# Nanobody substitutions at a helical site on an antibiotic biosynthesis monooxygenase

A glutamate at the end of a helix marked one side of the site on the target, an antibiotic biosynthesis monooxygenase from Pseudomonadota. The binder was a 123-residue nanobody. All structures and effects on binding were computed, and none was tested by experiment.

Target sequence: MLIILGYVHVEPSVLRQFKDDMKLLANSVRAREGNISYDVAVQDCLAGKLLISERWENQIALSAHLESAETVAFIDRWQNSMKGEILKYDVFNERGLMEL

Starting nanobody: QVQLVETGGGLVQAGGSLRLSCAASGSTFSIIAMGWFRQAPGKEREFVATIGFALGGIYYADSVKGRFTISRDNGKNMVYLQMHSLKPEDTAIYYCAALVSTGPTPGGLYLYWGQGTQVTVSS

Predicted structure:
Amino acid sequence: MLIILGYVHVEPSVLRQFKDDMKLLANSVRAREGNISYDVAVQDCLAGKLLISERWENQIALSAHLESAETVAFIDRWQNSMKGEILKYDVFNERGLMEL
Amino acid sequence: QVQLVETGGGLVQAGGSLRLSCAASGSTFSIIAMGWFRQAPGKEREFVATIGFALGGIYYADSVKGRFTISRDNGKNMVYLQMHSLKPEDTAIYYCAALVSTGPTPGGLYLYWGQGTQVTVSS
Repeated sequence: MLIILGYVHVEPSVLRQFKDDMKLLANSVRAREGNISYDVAVQDCLAGKLLISERWENQIALSAHLESAETVAFIDRWQNSMKGEILKYDVFNERGLMEL
Repeated sequence: QVQLVETGGGLVQAGGSLRLSCAASGSTFSIIAMGWFRQAPGKEREFVATIGFALGGIYYADSVKGRFTISRDNGKNMVYLQMHSLKPEDTAIYYCAALVSTGPTPGGLYLYWGQGTQVTVSS
């Protein structure tokens, strides 16, 4: 399983438009095979800061998303207005918080 | 840093064909996909086609499906756009683009752009 975590900063003046576009993308992504979750949340509206959290079954599913026309179009639209710090983690042994 | 160089643009009659080429150089190890966009005078830049580097997934804009073919040299950072049945509406500057996974630090996705090559389709 893969977890994608990080932050995106946008100009505060375009935060609402960016969030709306991200919600449309997220709805499409959640319907794709191998996506477990795709979440975007405003962390600090004054700073234009968003938290990104994604879960993917495997690298094949993640690569298909990253290569997709929707992803390329989203990056084209926003890359001059956003900065991201996003990391990928390989995750094993998923269990409840209180389980050893 | 990725540099992209387009070749193959020119003037062609309607119904004709052209082949565009794009070479990527520099820090090419993080390329996820390469593709083509175009911009006609007075219009926004629009998506044309992409090809993925990991899975080889190919995507086209509806306006070019069946007329344009994107391809890649096997294992190389070269992509081609074969254009057939060209129409005056295809007249634009065609830009090569490369989507990369990260710069020198862990980060998000970024598109690098070529300088563009002019395609002019006369009626």

Numbering runs sequentially along each chain rather than following an antibody scheme. Initially, the binder's CDR2 backbone hydrogen-bonded to that glutamate, target E67. Framework residues covered target A69, V72 and D76, while CDR3 lay against target I75 and Q79. Each round's substitutions were made in, and compared with, the best design so far.

## Round 1: A33S

Binder A33, in CDR1, had no steady target contact. Serine was predicted to be helpful and was kept. It only grazed target V72, so the contacts did not explain the gain.

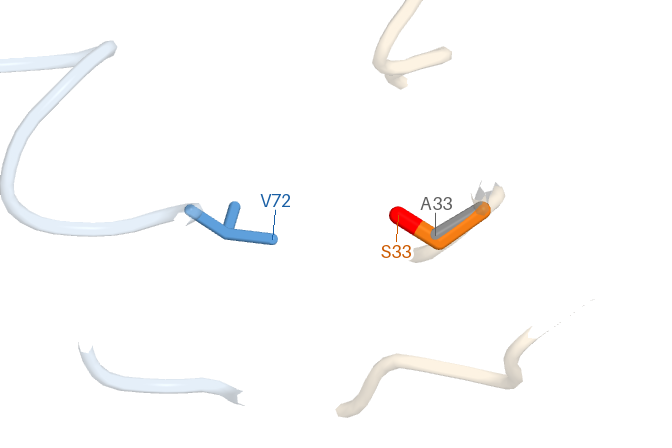
A33S beside target V72, with the old side chain gray, the new one orange and target residues blue. Dashes in these pictures mark polar contacts in a single prediction; the text follows the consensus of the predictions, so the two can differ.

## Round 2: G52H, G56E, P106A

The CDR2 glycines G52 and G56 brushed target E67, and P106 in CDR3 brushed target G84 and E85. Together, the substitutions were predicted to be very harmful and were discarded. No reliable pose emerged. Crowding or charge repulsion near target E67 was plausible, but no single cause was isolated.

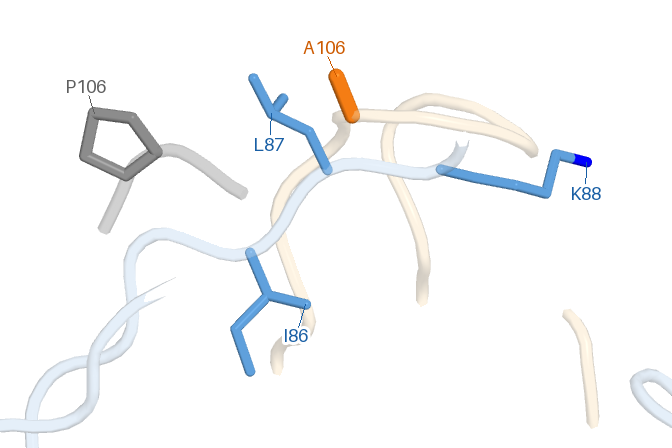
P106A, overlaid on the earlier design's pose, near target I86, L87 and K88.

## Round 3: G56K

Binder G56 made marginal contact with target E67. Lysine was predicted to be harmful and was dropped. Despite its opposite charge, it formed no salt bridge with that glutamate. Binder P106 gained contact with target L87 while binder Y59 lost target A69, suggesting a shifted pose.

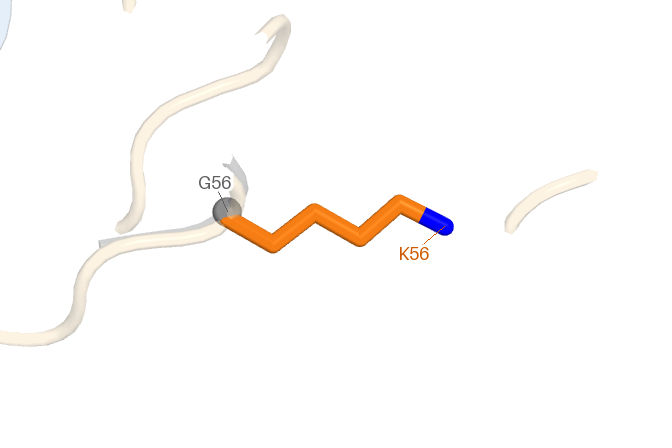
G56K, with no target residue close enough to be drawn.

## Round 4: I32V

In CDR1, I32 packed against target L66 and E67. Shortening it to valine appeared harmless in the prediction, but offered no reason to replace isoleucine. Valine, likewise nonpolar and beta-branched, preserved those contacts.

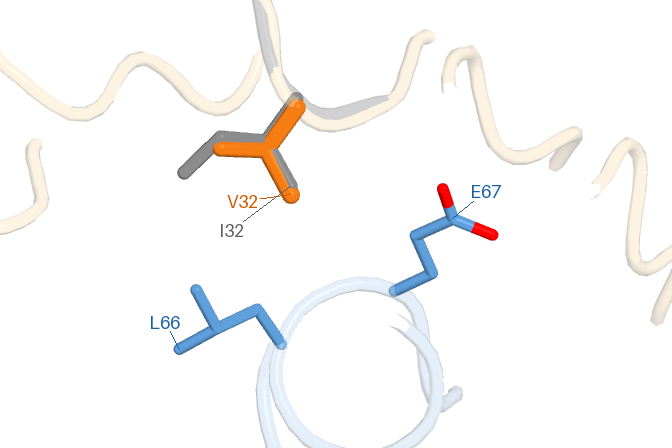
I32V against target L66 and E67.

## Round 5: T105R, Y110A

Within CDR3, T105 rested on target K83 and Y110 on target Q79. The pair was predicted to be very helpful, and both were carried forward. R105 had no steady contact, and A110 only skimmed target I75 and Q79. The loop may have settled better, but the contacts gave no clear explanation and neither substitution could be credited alone.

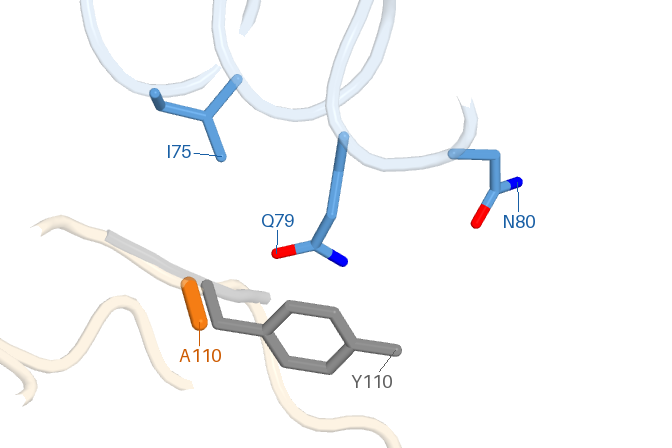
Y110A near target I75, Q79 and N80.

## Round 6: P106R

Binder P106 lay lightly against target G84 and E85. Arginine was predicted to be strongly harmful and was not retained. It merely brushed target G84, and binder G107 lost its backbone hydrogen bond to target I86. In this version of the loop, proline may have helped align the backbone with the target strand.

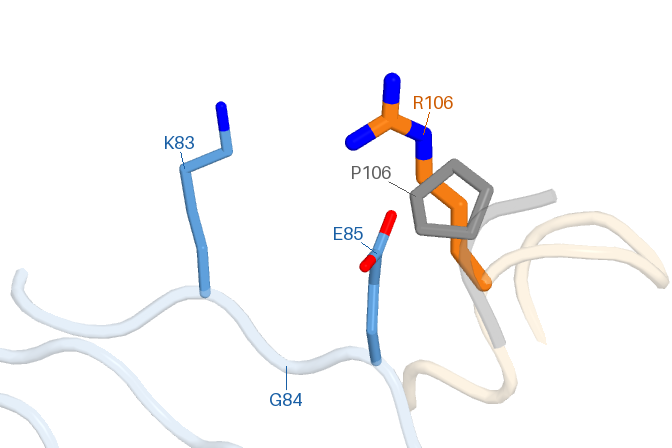
P106R near target K83, G84 and E85.

## Round 7: G52Y, G107P, A110Y

Binder G52 grazed target E67, G107 paired with the backbone of target E85 and I86, and A110 skimmed target I75 and Q79. This combination was predicted to be very harmful and was set aside. The pose became uncertain. Proline lacks the amide hydrogen used in strand pairing, and tyrosine could have crowded position 52, though their effects were not separated.

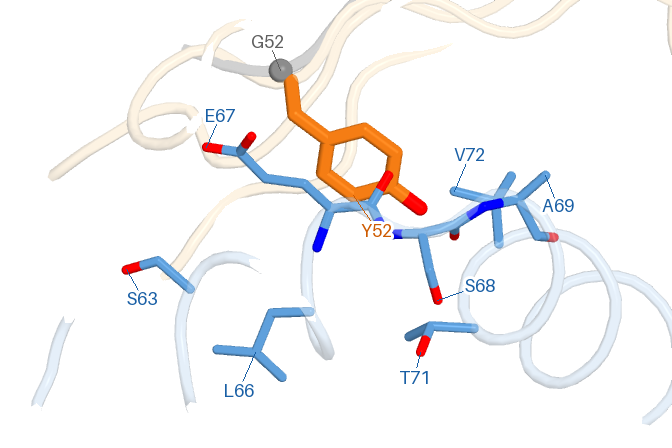
G52Y, overlaid on the earlier design's pose, near target L66, E67, S68 and A69.

## Round 8: I32K

Binder I32 supplied nonpolar contact with target L66 and E67. Lysine, predicted to be severely harmful, was rejected. No dependable pose remained, perhaps because a flexible, charged side chain could not reproduce isoleucine's compact packing.

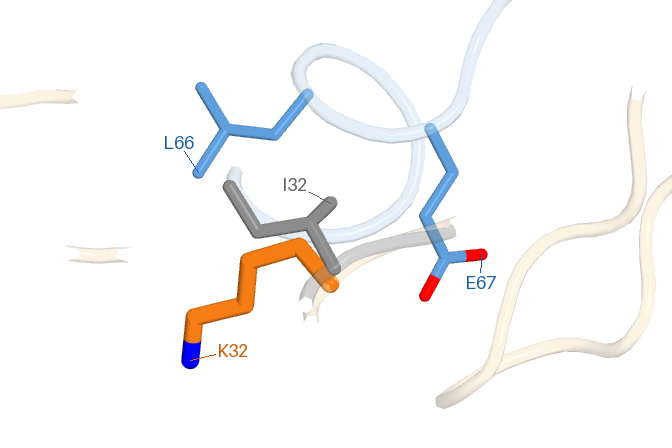
I32K near target L66 and E67.

## Round 9: L55I

In CDR2, L55 packed against target S63, A64 and E67, and its backbone bonded to the glutamate. Isoleucine was predicted to be harmless but was not adopted. It kept the hydrogen bond and lost only the packing against target E67. Possibly in compensation, binder G57 gained a backbone bond to that residue and binder F47 met target A69.

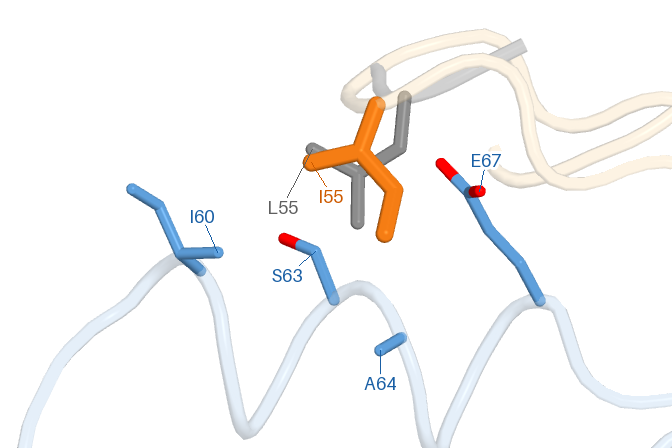
L55I beside target I60, S63, A64 and E67.

## Round 10: R105S, P106D, L109F

In CDR3, R105 had no steady partner, P106 brushed target G84 and E85, and L109 packed against target L66 and I75. The prediction marked the set as very harmful, and it was abandoned. There was no trustworthy pose to inspect. Aspartate near target E85 or a bulky ring at position 109 could each have contributed.

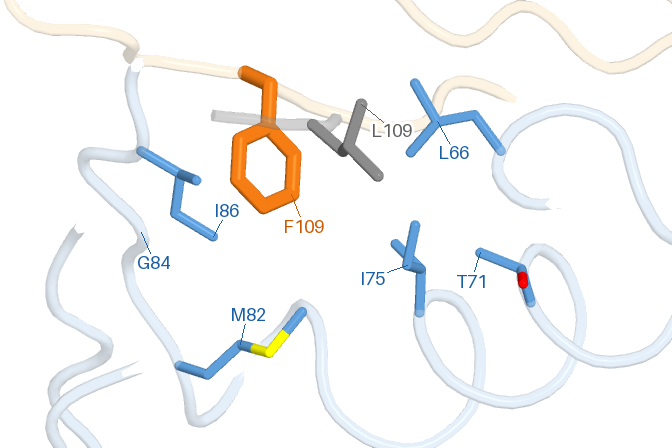
L109F near target L66, T71, I75 and I86.

## Round 11: A54S, Y59F, G108A

In CDR2, the A54 backbone bonded to target E67 and Y59 covered target S68 and A69, while G108 in CDR3 grazed target I86. The substitutions were predicted to be highly harmful together, and none was kept. S54 retained its bond, but F59 lost target A69 and A108 had no steady contact. Backbone bonds from binder F53 to target E67 and binder G107 to target I86 also vanished, suggesting that both loops had moved.

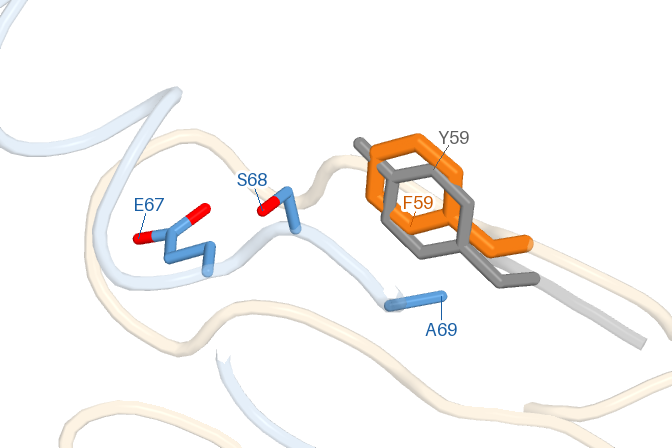
Y59F beside target E67, S68 and A69.

## Round 12: G107A, L111I

Binder G107 paired with the backbone of target E85 and I86. Binder L111 packed against target I75 and D76 and made a backbone bond to target Q79. The predicted effect was harmful, so both original residues stayed. I111 kept its contacts and added packing against target Q79, and binder F47 reached target A69. However, A107 lost the bond to target E85, and this weaker strand pairing may have outweighed the gains.

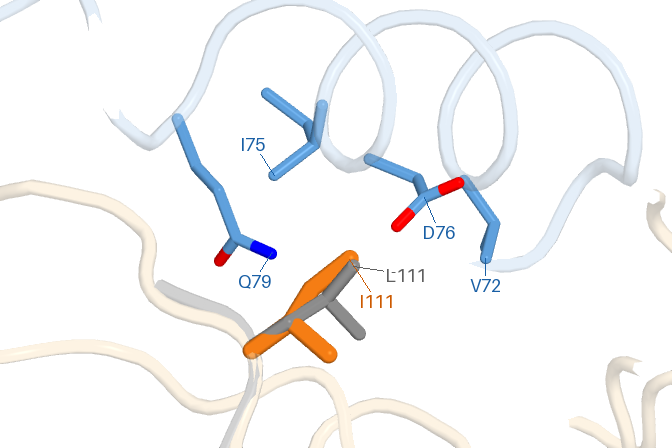
L111I against target V72, I75, D76 and Q79.

## Round 13: S33L

Binder S33 made only light contact with target V72. Leucine was predicted to be very harmful, and serine remained. Although L33 packed against target E67 and V72, binder I32 and F53 lost their contacts with that glutamate and binder Y59 lost target A69. The larger side chain probably displaced its neighbors.

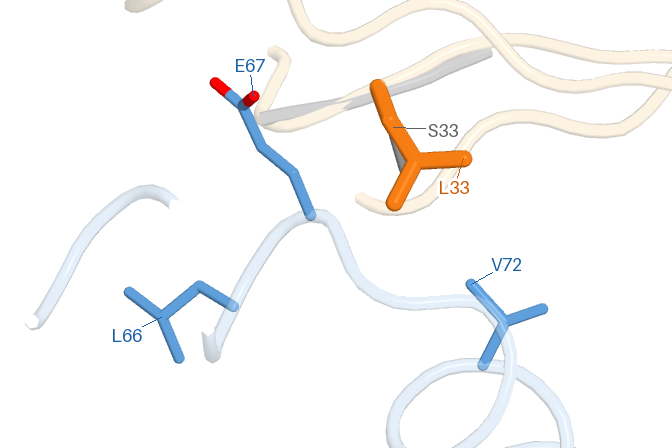
S33L near target L66, E67 and V72.

## Round 14: I32T

Binder I32 sat against target L66 and E67. With threonine, the prediction was strongly harmful, and the substitution was dropped. No reliable pose was found. Because threonine resembles the tolerated valine in shape, its polar hydroxyl was the likely problem.

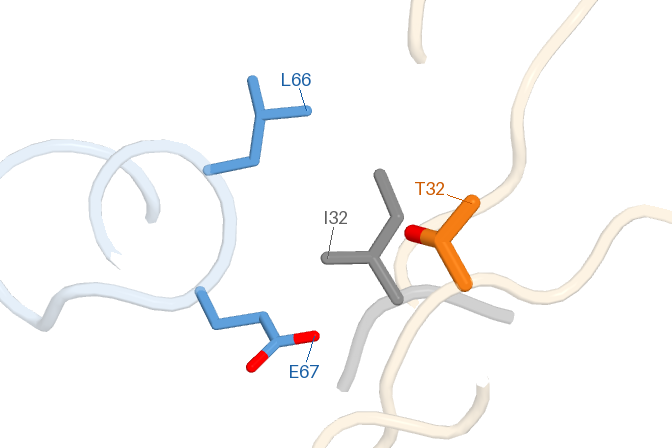
I32T near target L66 and E67.

## Round 15: I32L

Leucine replaced binder I32 at the same contact with target L66 and E67. It was predicted to be very harmful and was discarded. The pose was again uncertain. Taken with valine, lysine and threonine, this suggested that the position needed both nonpolar character and beta-branching.

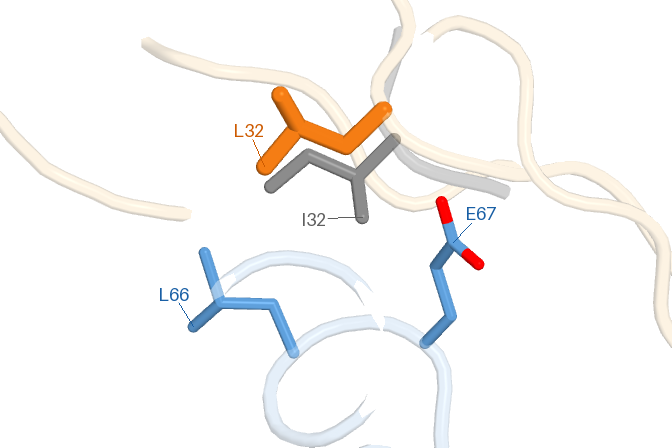
I32L near target L66 and E67.

## Round 16: G57S, S101P, P106R

In CDR2, G57 grazed target E67. In CDR3, S101 had no steady contact and P106 brushed target G84 and E85. The combination was predicted to be helpful and became the best design so far. S57 hydrogen-bonded to target E67, binder F47 gained target A69, and binder R105 packed against target L87. Neither P101 nor R106 held a steady contact. Since P106R alone had been unfavorable, the new bond or a loop stiffened by P101 may have offset its cost.

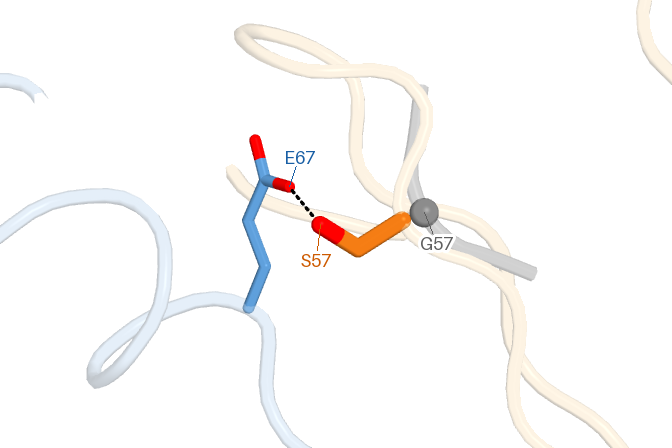
G57S beside target E67.

## Round 17: S33A, F53W, A110Y

Binder S33 skimmed target V72, the F53 backbone bonded to target E67, and A110 lightly touched target I75 and Q79. Overall, the set was predicted to be harmless, with no gain to carry forward. A33 packed against target E67 and Y110 against target Q79. W53 preserved the backbone bond, which needs no particular side chain. Opposing effects could have canceled.

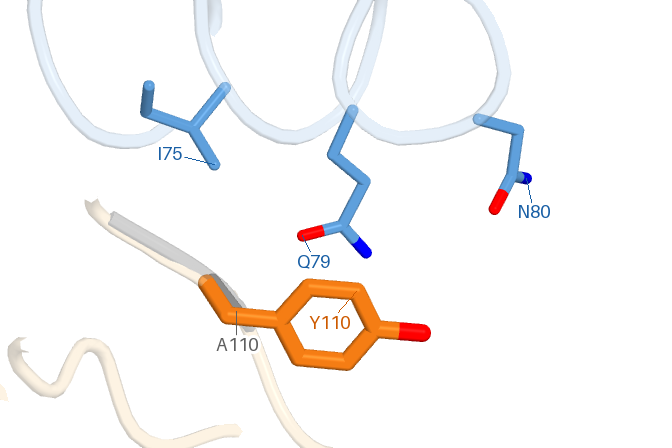
A110Y near target I75, Q79 and N80.

## Round 18: L109T

Binder L109 packed against target I75. Threonine was predicted to be markedly harmful and was rejected. It scarcely reached that isoleucine, probably being too short and polar to cover the hydrophobic surface.

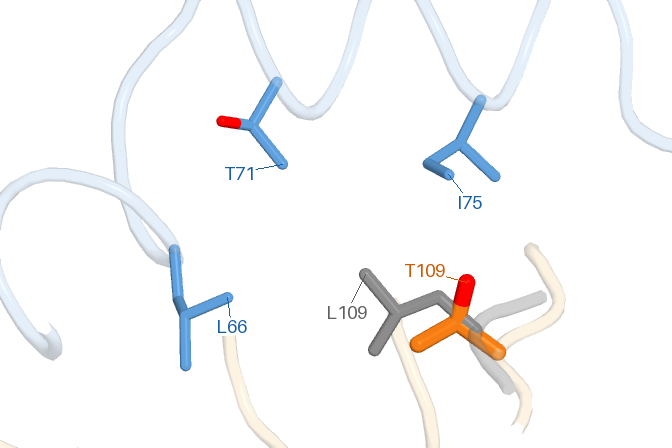
L109T near target L66, T71 and I75.

## Round 19: G52R

Binder G52 lay at the edge of target E67. Arginine was predicted to be very harmful, so glycine stayed. No credible pose formed, as in the combinations containing histidine or tyrosine here. There was probably too little room for a large side chain, even one of complementary charge.

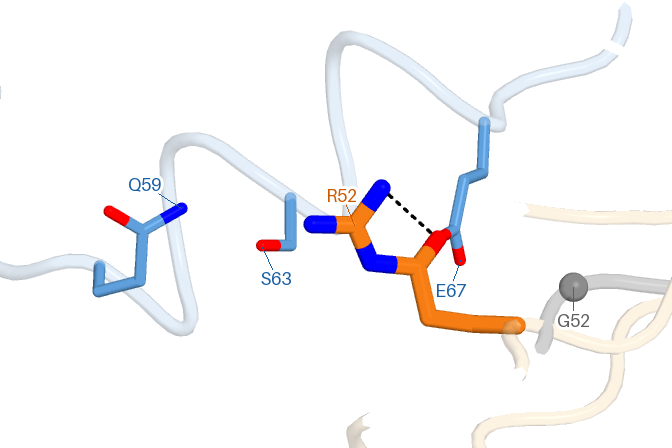
G52R near target Q59, S63 and E67.

## What the predictions favored

The best design overall came from round 16 and carried A33S, G57S, S101P, T105R, P106R and Y110A. It was predicted to bind much better than the start, with a confidently modeled interface.

Final nanobody: QVQLVETGGGLVQAGGSLRLSCAASGSTFSIISMGWFRQAPGKEREFVATIGFALGSIYYADSVKGRFTISRDNGKNMVYLQMHSLKPEDTAIYYCAALVPTGPRRGGLALYWGQGTQVTVSS

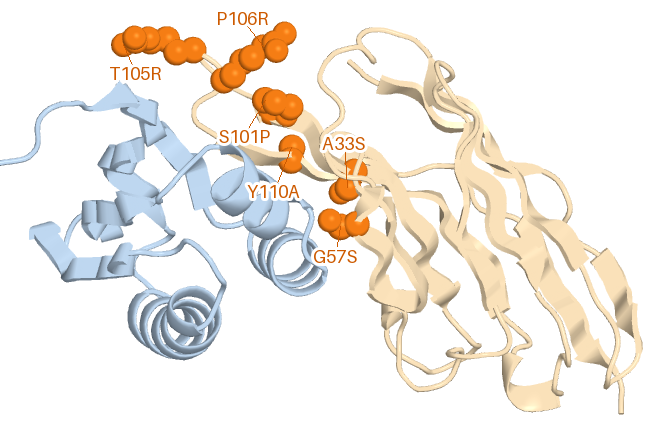
The final complex, with the target pale blue, the binder pale orange and side chains differing from the start as orange spheres.

The predictions favored surrounding target E67 with hydrogen bonds from the backbone of binder residues 53–55 and from serine at 57. They also favored isoleucine or valine at binder 32, a small residue at 33, glycine at 52 and 56, and leucine or isoleucine at 55. Binder Y59 covered target S68 and A69 and hydrogen-bonded to target R32.

Further along the site, target V72 and I75 were covered by nonpolar binder residues F37, L99, L109 and L111, with L109 tolerating threonine poorly. Binder R45 formed a salt bridge to target D76 and binder W113 packed against it, although neither was varied. Glycine at binder 107 supported backbone pairing with target I86.

The changes to avoid, by these predictions, were bulk at binder 33 or 52, polarity or loss of beta-branching at 32, positive charges placed near target E67 at 32, 52 or 56, and substitutions that loosened CDR3's pairing with the target strand.